# Side-chain variants of an antibody Fv designed against AF_2093

The target was AF_2093, an uncharacterized protein from Archaeoglobus fulgidus.

Target sequence: MDVEIVEELSKMLAGRKAVTEEEIRRKAIRCALKIMGARLVGIDAELIEDVTCSLIDCPITLKSLHFSEKVKIGDVLFYHPHVIKPEKEDFEQAYFEYKQSKKFLDAFDIMREVTDRFFEGYEAEGRYMRKYTKDGRNYYAFFSTIDDTFEDVDIHLRMVDEVDGDYVVIVPTENELNPFLKFFKQYSEDAKRAGLKIWVVNPDEKTIDPFIGYPKDFRLLKGFKN

Starting Fv: VH: EVQLVESGGGLVKPGGSLRLSCAASGFTFRGYWMSWVRQAPGKGLEWVGRIKTKEDGGTTDYAAPVKGRFTISRDDSKNTLYLQMNSLKTEDTAVYYCTRSYAVHKGFPLDYWGQGTLVTVSS VL: DIVMTQSPDSLAVSLGERATINCKSSQSVLYSSDEQNKLAWYQQKPGQPPKLLMWWASQLEKGVPDRFSGSGSGAEFTLTISSLQAEDVAIYYCQQYYSTYTFGGGTKVEIK

Modelled complex:
């Protein structure tokens, strides 16, 4: 289980000479979704910590990348392989990924709070894949960004059929509309046809709005207001 | 490949104005702080000013000799940096370079420089 | 403002010999948070823009020959060319990027 996710994450990070813990954690969540699907609900918090630590401290497979060395630039901590000396451009790439990762991680608790409020009265379980249950109905919420959702769309389309219930991806607002317009132009028809839902949380206003798809239960529609 | 191409230099009388441009390509311009650095003929390098990214507030900093007379701006949609020079003095005569640094607080040096454009302030 | 002082102003060195350039800042350019010196070195050949040689006082920029090395910390720094080549004839500048940017006065390196 951990081995498969670590190996997939190592493939995703192949060729990288510098990374941050934040990037590793963000990408570990995506790899865990790919490998485990809905099974991620029950164990996702501990699993993500274990996978993240495996790349930094103690590799658990021969195919694992091992980012054992530390270097701090400004106020950001970077990791790199023991015998590799990253160039300036490697840190620049890692910093770009860090900012995207930090935005997601900083917004995560607020996104979960807003989504929990939307599903008031439901029993909730899980962290990065959160299952809401009431009266035998299940909603599976996966927290991501719109850019990551664009890259992972095939995984999310698969998840719609895999879960026992409804599947929704929760993403934060962005500084610009372009990522949402890009997703809409390329994938909105496929997402709607498959039943994939994508809802957007504004972390500052603590609001949630549909971008793609509405819940099947019309009683939830009023939750999108206030 | 990273390119920075300055233009707009020329001859101007003291008290006059001139606007320099720097066209950027080959990198994500909006992710970089941009600077102007000048070099008077036969002299050393002198930093003129810097504009930060919109994400970092879009703020500017200027060297004391040009503060109040020079204004730096950027247009991320055109990948272009500007320097508006007003109330020009003979001591402003220099080659003006456009240069960049990745937008990290106390992180990265000025790593790519344009070829420069000559500004001559003479009566 | 952090004042950067270079010495010597000019230096004549025989081909294949060691060249040493000193740079002093009016205050420390060591950032306590990351323990890195915010000090860069530039090479400028006649008619060309400056070229970044190294950053963090001692980290070589990609493509720079390993005959260039940097040392020092805090407020005193040294650029060394271990075996001077003809193409190393240039003016060399140190630069702090701890608080905005200031350059040293430059050191001209020539073949003796």
């Amino acid at each position: 289980m951990d081995v498969e996710i670590v190996e997939e994450l190592s493939k995703m990070l192949a060729g990288r000479k510098a990374v941050t813990e934040e990037e590793i954690r963000r990408k570990a969540i995506r790899c865990a979704l790919k490998i485990m699907g809905a099974r991620l609900v029950g164990i996702d918090a501990e699993l993500i910590e274990d996978v993240t630590c495996s790349l930094i401290d103690c590799p658990i497979t021969l195919k694992s990348l091992h980012f054992s060395e530390k270097v701090k630039i400004g106020d950001v901590l970077f990791y790199h392989p023991h015998v590799i000396k990253p160039e300036k451009e490697d840190f620049e790439q890692a910093y770009f990924e860090y900012k995207q990762s930090k935005k997601f991680l900083d917004a995560f608790d607020i996104m979960r709070e807003v989504t929990d409020r939307f599903f008031e009265g439901y029993e909730a379980e899980g962290r990065y894949m959160r299952k809401y249950t009431k009266d035998g109905r299940n909603y599976y919420a996966f927290f991501s960004t719109i850019d990551d959702t664009f890259e992972d769309v095939d995984i999310h389309l698969r998840m719609v059929d895999e879960v026992d219930g409804d599947y929704v991806v929760i993403v934060p607002t962005e500084n610009e509309l372009n990522p949402f317009l890009k997703f809409f132009k390329q994938y909105s028809e496929d997402a709607k046809r498959a039943g994939l839902k994508i809802w957007v949380v504004n972390p500052d206003e603590k609001t949630i709005d549909p971008f793609i798809g509405y819940p099947k239960d019309f009683r939830l529609l009023k939750g999108f207001k206030n | 490949e990273v390119q920075l191409v300055e233009s707009g230099g020329g001859l101007v009388k003291p008290g006059g104005s001139l606007r320099l441009s720097c066209a950027a390509s080959g990198f994500t311009f909006r992710g970089y702080w941009m600077s102007w650095v000048r070099q008077a003929p036969g002299k050393g390098l002198e930093w003129v000013g810097r504009i930060k990214t919109k994400e970092d507030g879009g703020t500017t900093d200027y060297a004391a000799p040009v503060k109040g007379r020079f204004t730096i701006s950027r247009d991320d949609s055109k990948n272009t940096l500007y320097l508006q020079m007003n109330s020009l003095k003979t001591e402003d005569t220099a080659v003006y370079y456009c240069t960049r640094s990745y937008a990290v607080h106390k992180g990265f040096p000025l790593d790519y420089w344009g070829q420069g454009t000559l500004v001559t302030v003479s009566s | 403002d952090i004042v950067m002082t270079q010495s010597p102003d000019s230096l004549a060195v025989s081909l294949g010999e060691r060249a040493t350039i000193n740079c002093k800042s009016s205050q420390s350019v060591l950032y306590s948070s990351d323990e890195q010196n915010k000090l860069a070195w530039y090479q400028q050949k006649p008619g060309q823009p400056p070229k970044l040689l190294m950053w963090w006082a001692s980290q070589l920029e990609k493509g720079v020959p390993d005959r260039f090395s940097g040392s020092g910390s805090g407020a005193e720094f040294t650029l060394t060319i271990s075996s001077l080549q003809a193409e190393d004839v240039a003016i060399y500048y140190c630069q702090q990027y701890y608080s905005t940017y200031t350059f040293g006065g430059g050191t001209k390196v020539e073949i003796k």

Numbering is sequential along each chain. Antibody residues carry the prefix VH or VL, and unprefixed residues belong to the target. All structures and binding effects described here were predicted by computation, and none was measured in the laboratory.

The site combined a helical face bearing K88, E89, F91, E92, Y95 and K99 with a strand and loop running from V71 to D75. In the starting design, CDR-H3 lay along the helix, CDR-L1 met the strand and loop, and CDR-L2 reached both. Each variant made one change to the working design, the best sequence at that point, and was compared with it.

## The VL framework beside the target helix

As a result of VL W55H, predicted affinity probably decreased. The tryptophan had rested against K88 and F91, whereas histidine held no consistent contact. The antibody also shifted, losing the hydrogen bond from VH Y32 to E92 and the packing of VH Y102 against Y95 and VH F108 against E92. The smaller, more polar ring may have covered this part of the helix poorly.

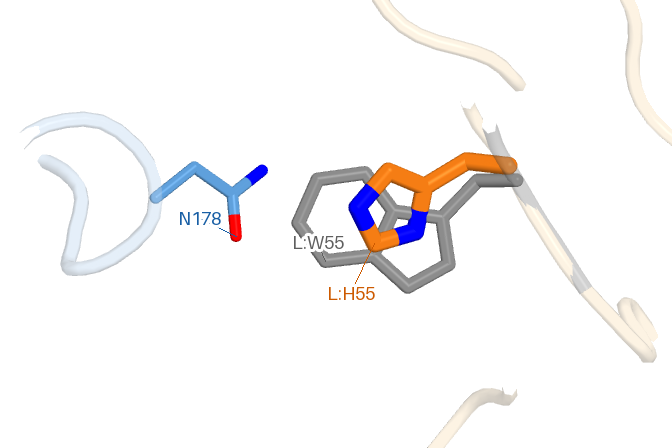
VL W55H and target N178, with the previous Fv overlaid on the variant's pose (old side chain gray, new side chain orange, target blue). In every panel, a dashed line is a polar contact in that particular model; the text follows the consensus of the predictions, so the two can differ.

With VL W55E swapped in, the antibody ended up a far weaker predicted binder. Glutamate might in principle have paired with K88, but no reliable binding arrangement emerged. Removing the aromatic surface that had met K88 and F91 plausibly cost more than a charge could return.

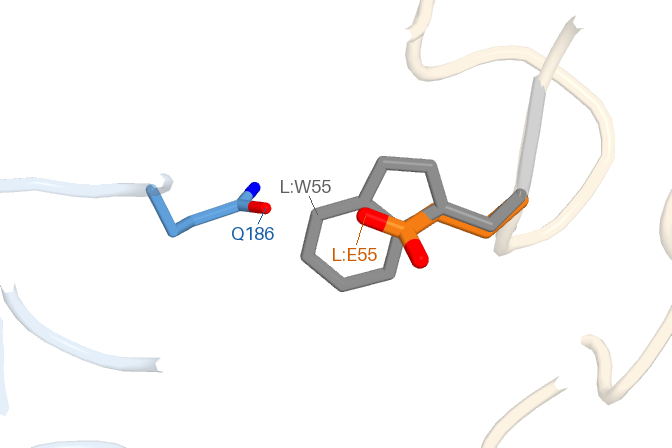
VL W55E and target Q186, with the previous Fv overlaid on the variant's pose.

For the variant VL W55Y, the computed verdict was stabilizing for binding. Tyrosine kept the packing against K88 but gave up F91, while VH F108 lost contact with E92 and VL W56 with V71. These losses did not explain the gain, although a ring more compact than tryptophan and less polar than histidine may have suited the space. The change was carried forward.

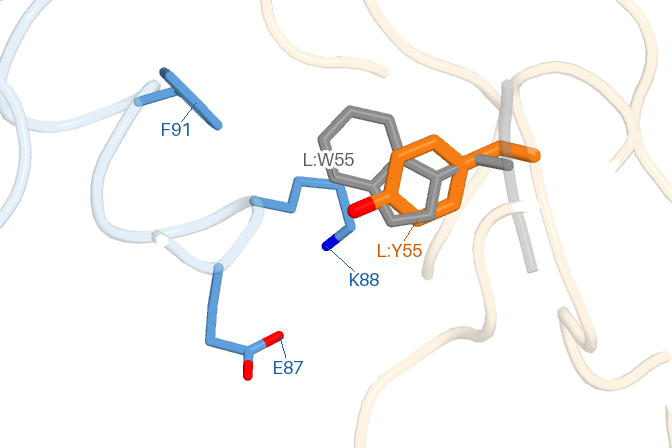
VL W55Y with target E87, K88 and F91.

## CDR-L1 and CDR-L2

In the prediction, VL S33P left the antibody binding far less tightly. This CDR-L1 serine had formed hydrogen bonds with K72, D75 and the backbone of G74, and the proline variant could not be placed on the target with confidence. Proline has no hydroxyl and restricts the backbone, either of which could have undone that network.

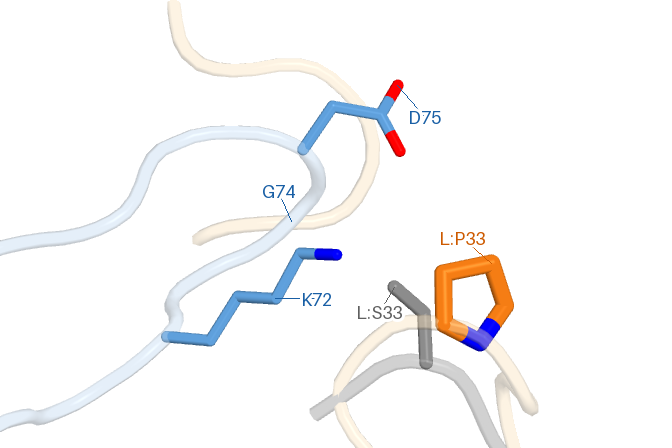
VL S33P with target K72, G74 and D75.

VL K38H rendered the antibody, as modelled, less potent at binding than the working design. The lysine, also in CDR-L1, had only grazed G74, and histidine made no lasting contact. The shorter side chain may have fallen short of the target loop, though so marginal a contact offered little explanation.

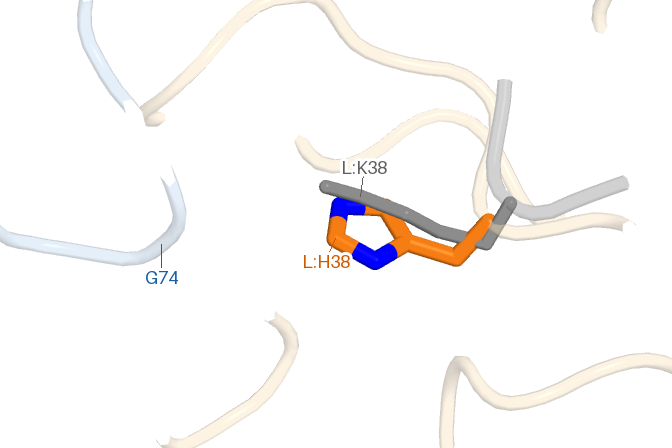
VL K38H with target G74.

As a variant of the working design, VL Q59N was predicted to be a far weaker binder. The CDR-L2 glutamine had merely brushed K85, yet shortening it by one methylene group left the complex without a well-defined arrangement. The contacts did not account for an effect this large.

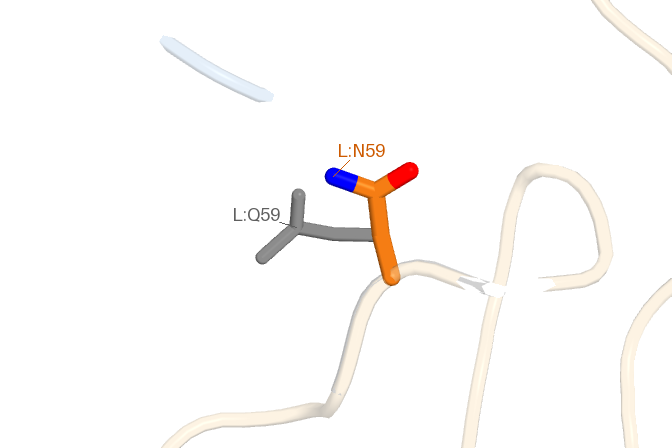
VL Q59N, with the previous Fv overlaid on the variant's pose.

As a result of VL D34N, computed affinity fell sharply. This CDR-L1 aspartate had lain against K72, I73 and G74 and formed a hydrogen bond with the G74 backbone. With asparagine, no dependable complex was obtained. Because the two side chains are nearly the same size, the loss pointed to the charge or hydrogen-bond accepting ability of the carboxylate.

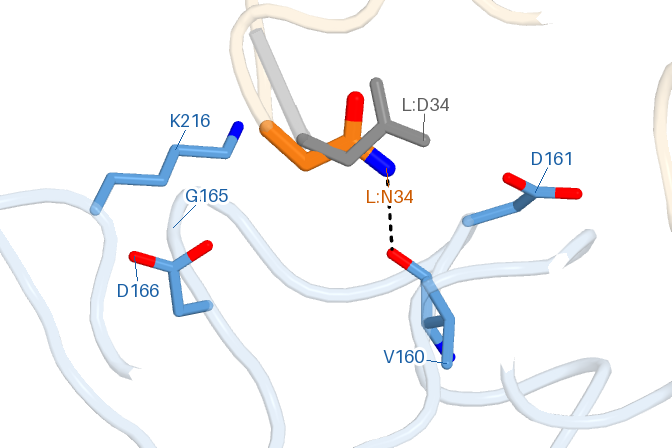
VL D34N and target V160, D161, G165, D166 and K216, with the previous Fv overlaid on the variant's pose.

Swapping in VL K38Y gave a stronger predicted binder. Where lysine had scarcely reached G74, tyrosine formed a hydrogen bond with its backbone. Elsewhere, VH Y102 gained a hydrogen bond to the F96 backbone, the VH A103 backbone gained one to K99, and VH F108 regained contact with E92, while a salt bridge between VH D56 and K99 was lost. The long, rigid side chain probably held a polar group where neither flexible lysine nor shorter histidine could. The change joined VL W55Y in the working design.

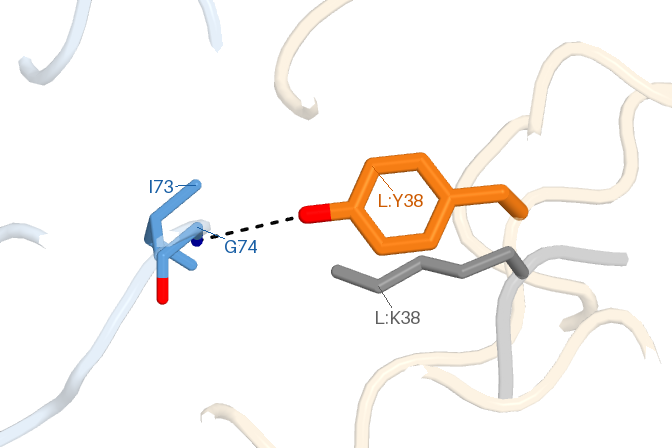
VL K38Y with target I73 and G74.

The change VL D34L was computed to be strongly destabilizing for binding. Leucine offered nonpolar bulk for the contact with K72, I73 and G74 but no side-chain hydrogen bond, and the antibody found no convincing position on the target. Together with the asparagine result, this suggested that the position depended on the carboxylate itself.

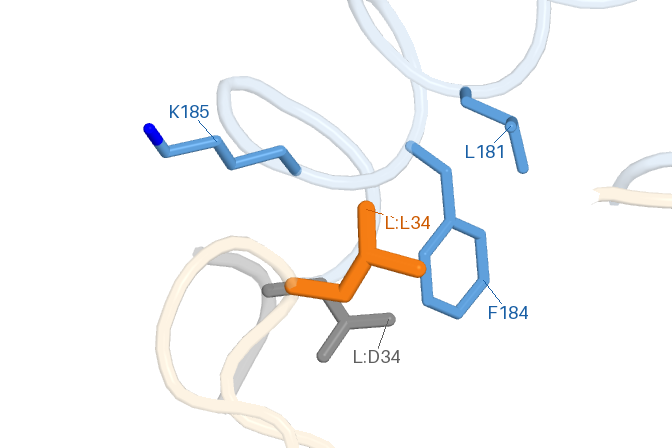
VL D34L and target L181, F184 and K185, with the previous Fv overlaid on the variant's pose.

## CDR-H3 on the helical face

VH F108M left the modelled antibody binding less tightly. Phenylalanine had nestled among K88, F91, E92 and Y95, whereas methionine only skimmed the first three. Hydrogen bonds from VH Y32 to E92 and from VH Y102 to the E92 and F96 backbones disappeared, although VH E55 gained packing against K99 and VL Q59 a hydrogen bond to K85. A flexible chain apparently filled this surface less well than a flat ring.

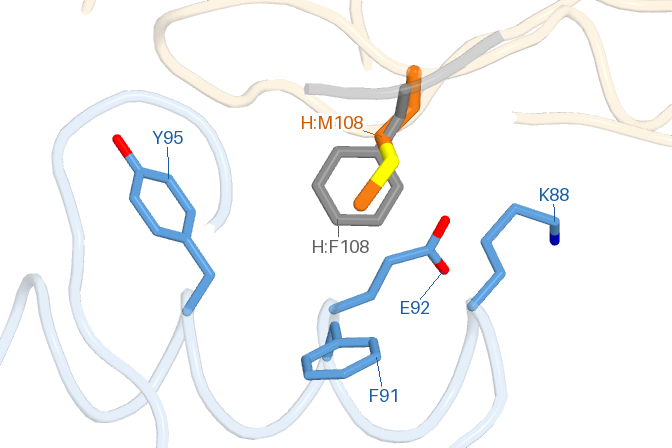
VH F108M with target K88, F91, E92 and Y95.

Relative to the working design, VH F108W was predicted to render the antibody more potent at binding. Tryptophan retained K88, F91 and E92, reached I73 in place of Y95, and added a hydrogen bond to E92. Its broader ring and indole NH seemingly outweighed the loss of hydrogen bonds from VH Y32 to E92, VH Y102 to F96 and VH A103 to K99. The change was kept.

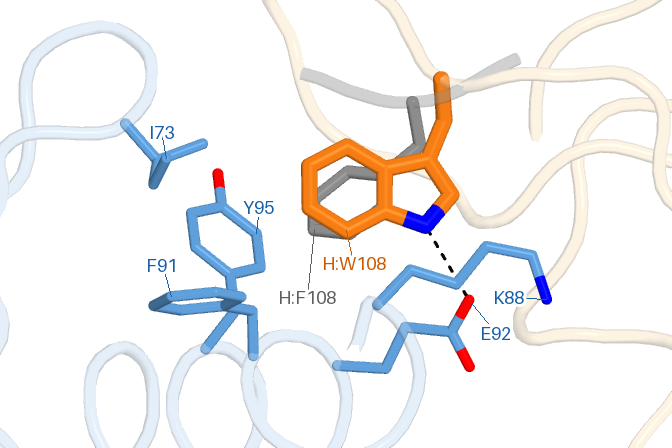
VH F108W with target I73, K88, F91, E92 and Y95.

## Contacts with target E176, E87 and K88

As a variant of the working design, VH K54R was predicted to be about equally effective at binding. Lysine and arginine at this CDR-H2 position each formed a salt bridge with E176, suggesting that either positive group would serve. New packing of VL L52 against K88 brought no clear benefit, and the lysine was retained.

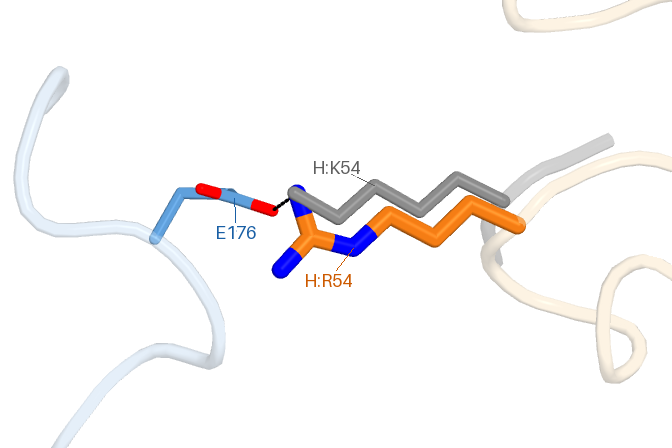
VH K54R with target E176.

As a result of VL K62Y, expected affinity decreased. The CDR-L2 lysine had formed a salt bridge with E87, which tyrosine touched only lightly. Elsewhere, VH D56 replaced VH E55 as the salt-bridge partner of K99, and hydrogen bonds appeared from the VH A103 backbone to K99 and from VL Q59 to the P86 backbone. These apparently did not offset the lost charge pair.

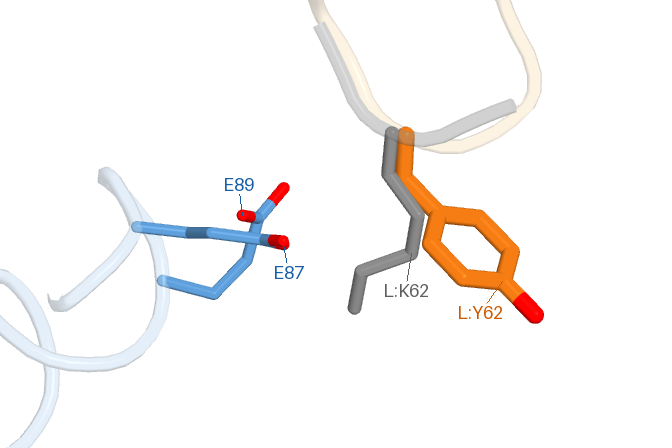
VL K62Y with target E87 and E89.

With VL Y55H swapped in, the antibody ended up a far weaker binder in the prediction. In the working design, this framework tyrosine now both lay against K88 and formed a hydrogen bond with its backbone. The histidine variant gave no trustworthy placement on the target. As when it replaced tryptophan, histidine probably supplied too little nonpolar surface, and it also lacked the reach of the tyrosine hydroxyl.

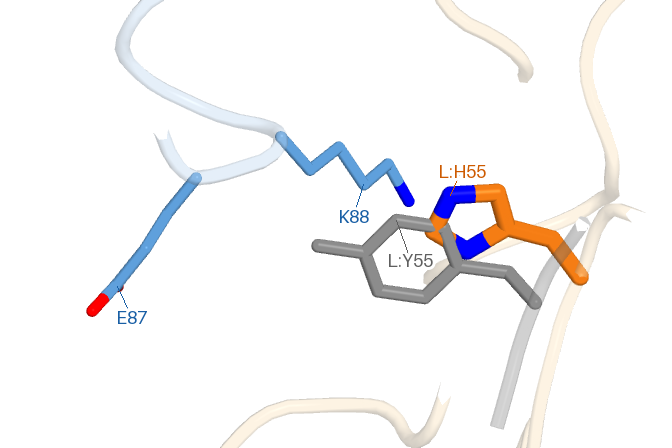
VL Y55H with target E87 and K88.

## The assembled interface

The best design combined VL W55Y, VL K38Y and VH F108W. It was predicted to bind far more strongly than the starting Fv, and its interface was modelled with confidence.

Final Fv: VH: EVQLVESGGGLVKPGGSLRLSCAASGFTFRGYWMSWVRQAPGKGLEWVGRIKTKEDGGTTDYAAPVKGRFTISRDDSKNTLYLQMNSLKTEDTAVYYCTRSYAVHKGWPLDYWGQGTLVTVSS VL: DIVMTQSPDSLAVSLGERATINCKSSQSVLYSSDEQNYLAWYQQKPGQPPKLLMYWASQLEKGVPDRFSGSGSGAEFTLTISSLQAEDVAIYYCQQYYSTYTFGGGTKVEIK

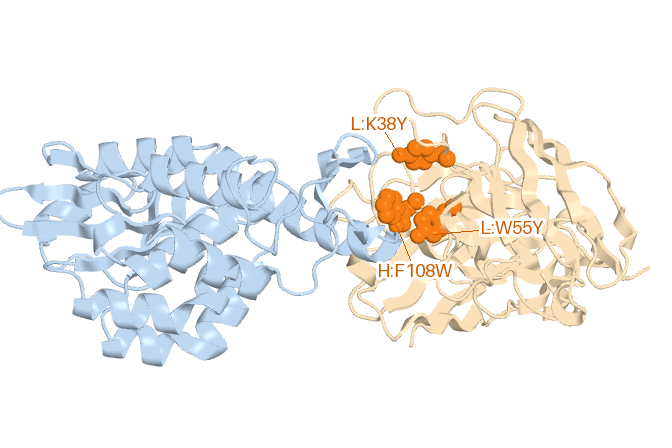
The whole final complex, with the target pale blue, the Fv pale orange and the side chains that differ from the start shown as orange spheres.

On the helical face, the predictions favored large aromatic side chains that could also form a hydrogen bond. Tryptophan at VH 108 spanned I73, K88, F91 and E92, and tyrosine at VL 55 lay against K88. Methionine at the former position, and histidine or glutamate at the latter, were disfavored. VH Y102, VH V104 and VL W56 supplied further packing, and VH D111 and VL E61 paired with K88, but these residues were not varied.

Along K72 to D75, the predictions favored precisely placed polar groups: serine at VL 33, aspartate at VL 34 and tyrosine at VL 38. Opposite the acidic residues E87 and E176, they favored positive charge, with lysine rather than tyrosine at VL 62 and either lysine or arginine at VH 54. They argued strongly against proline at VL 33, leucine at VL 34, and asparagine at VL 34 or VL 59, where even a conservative change carried a large predicted cost.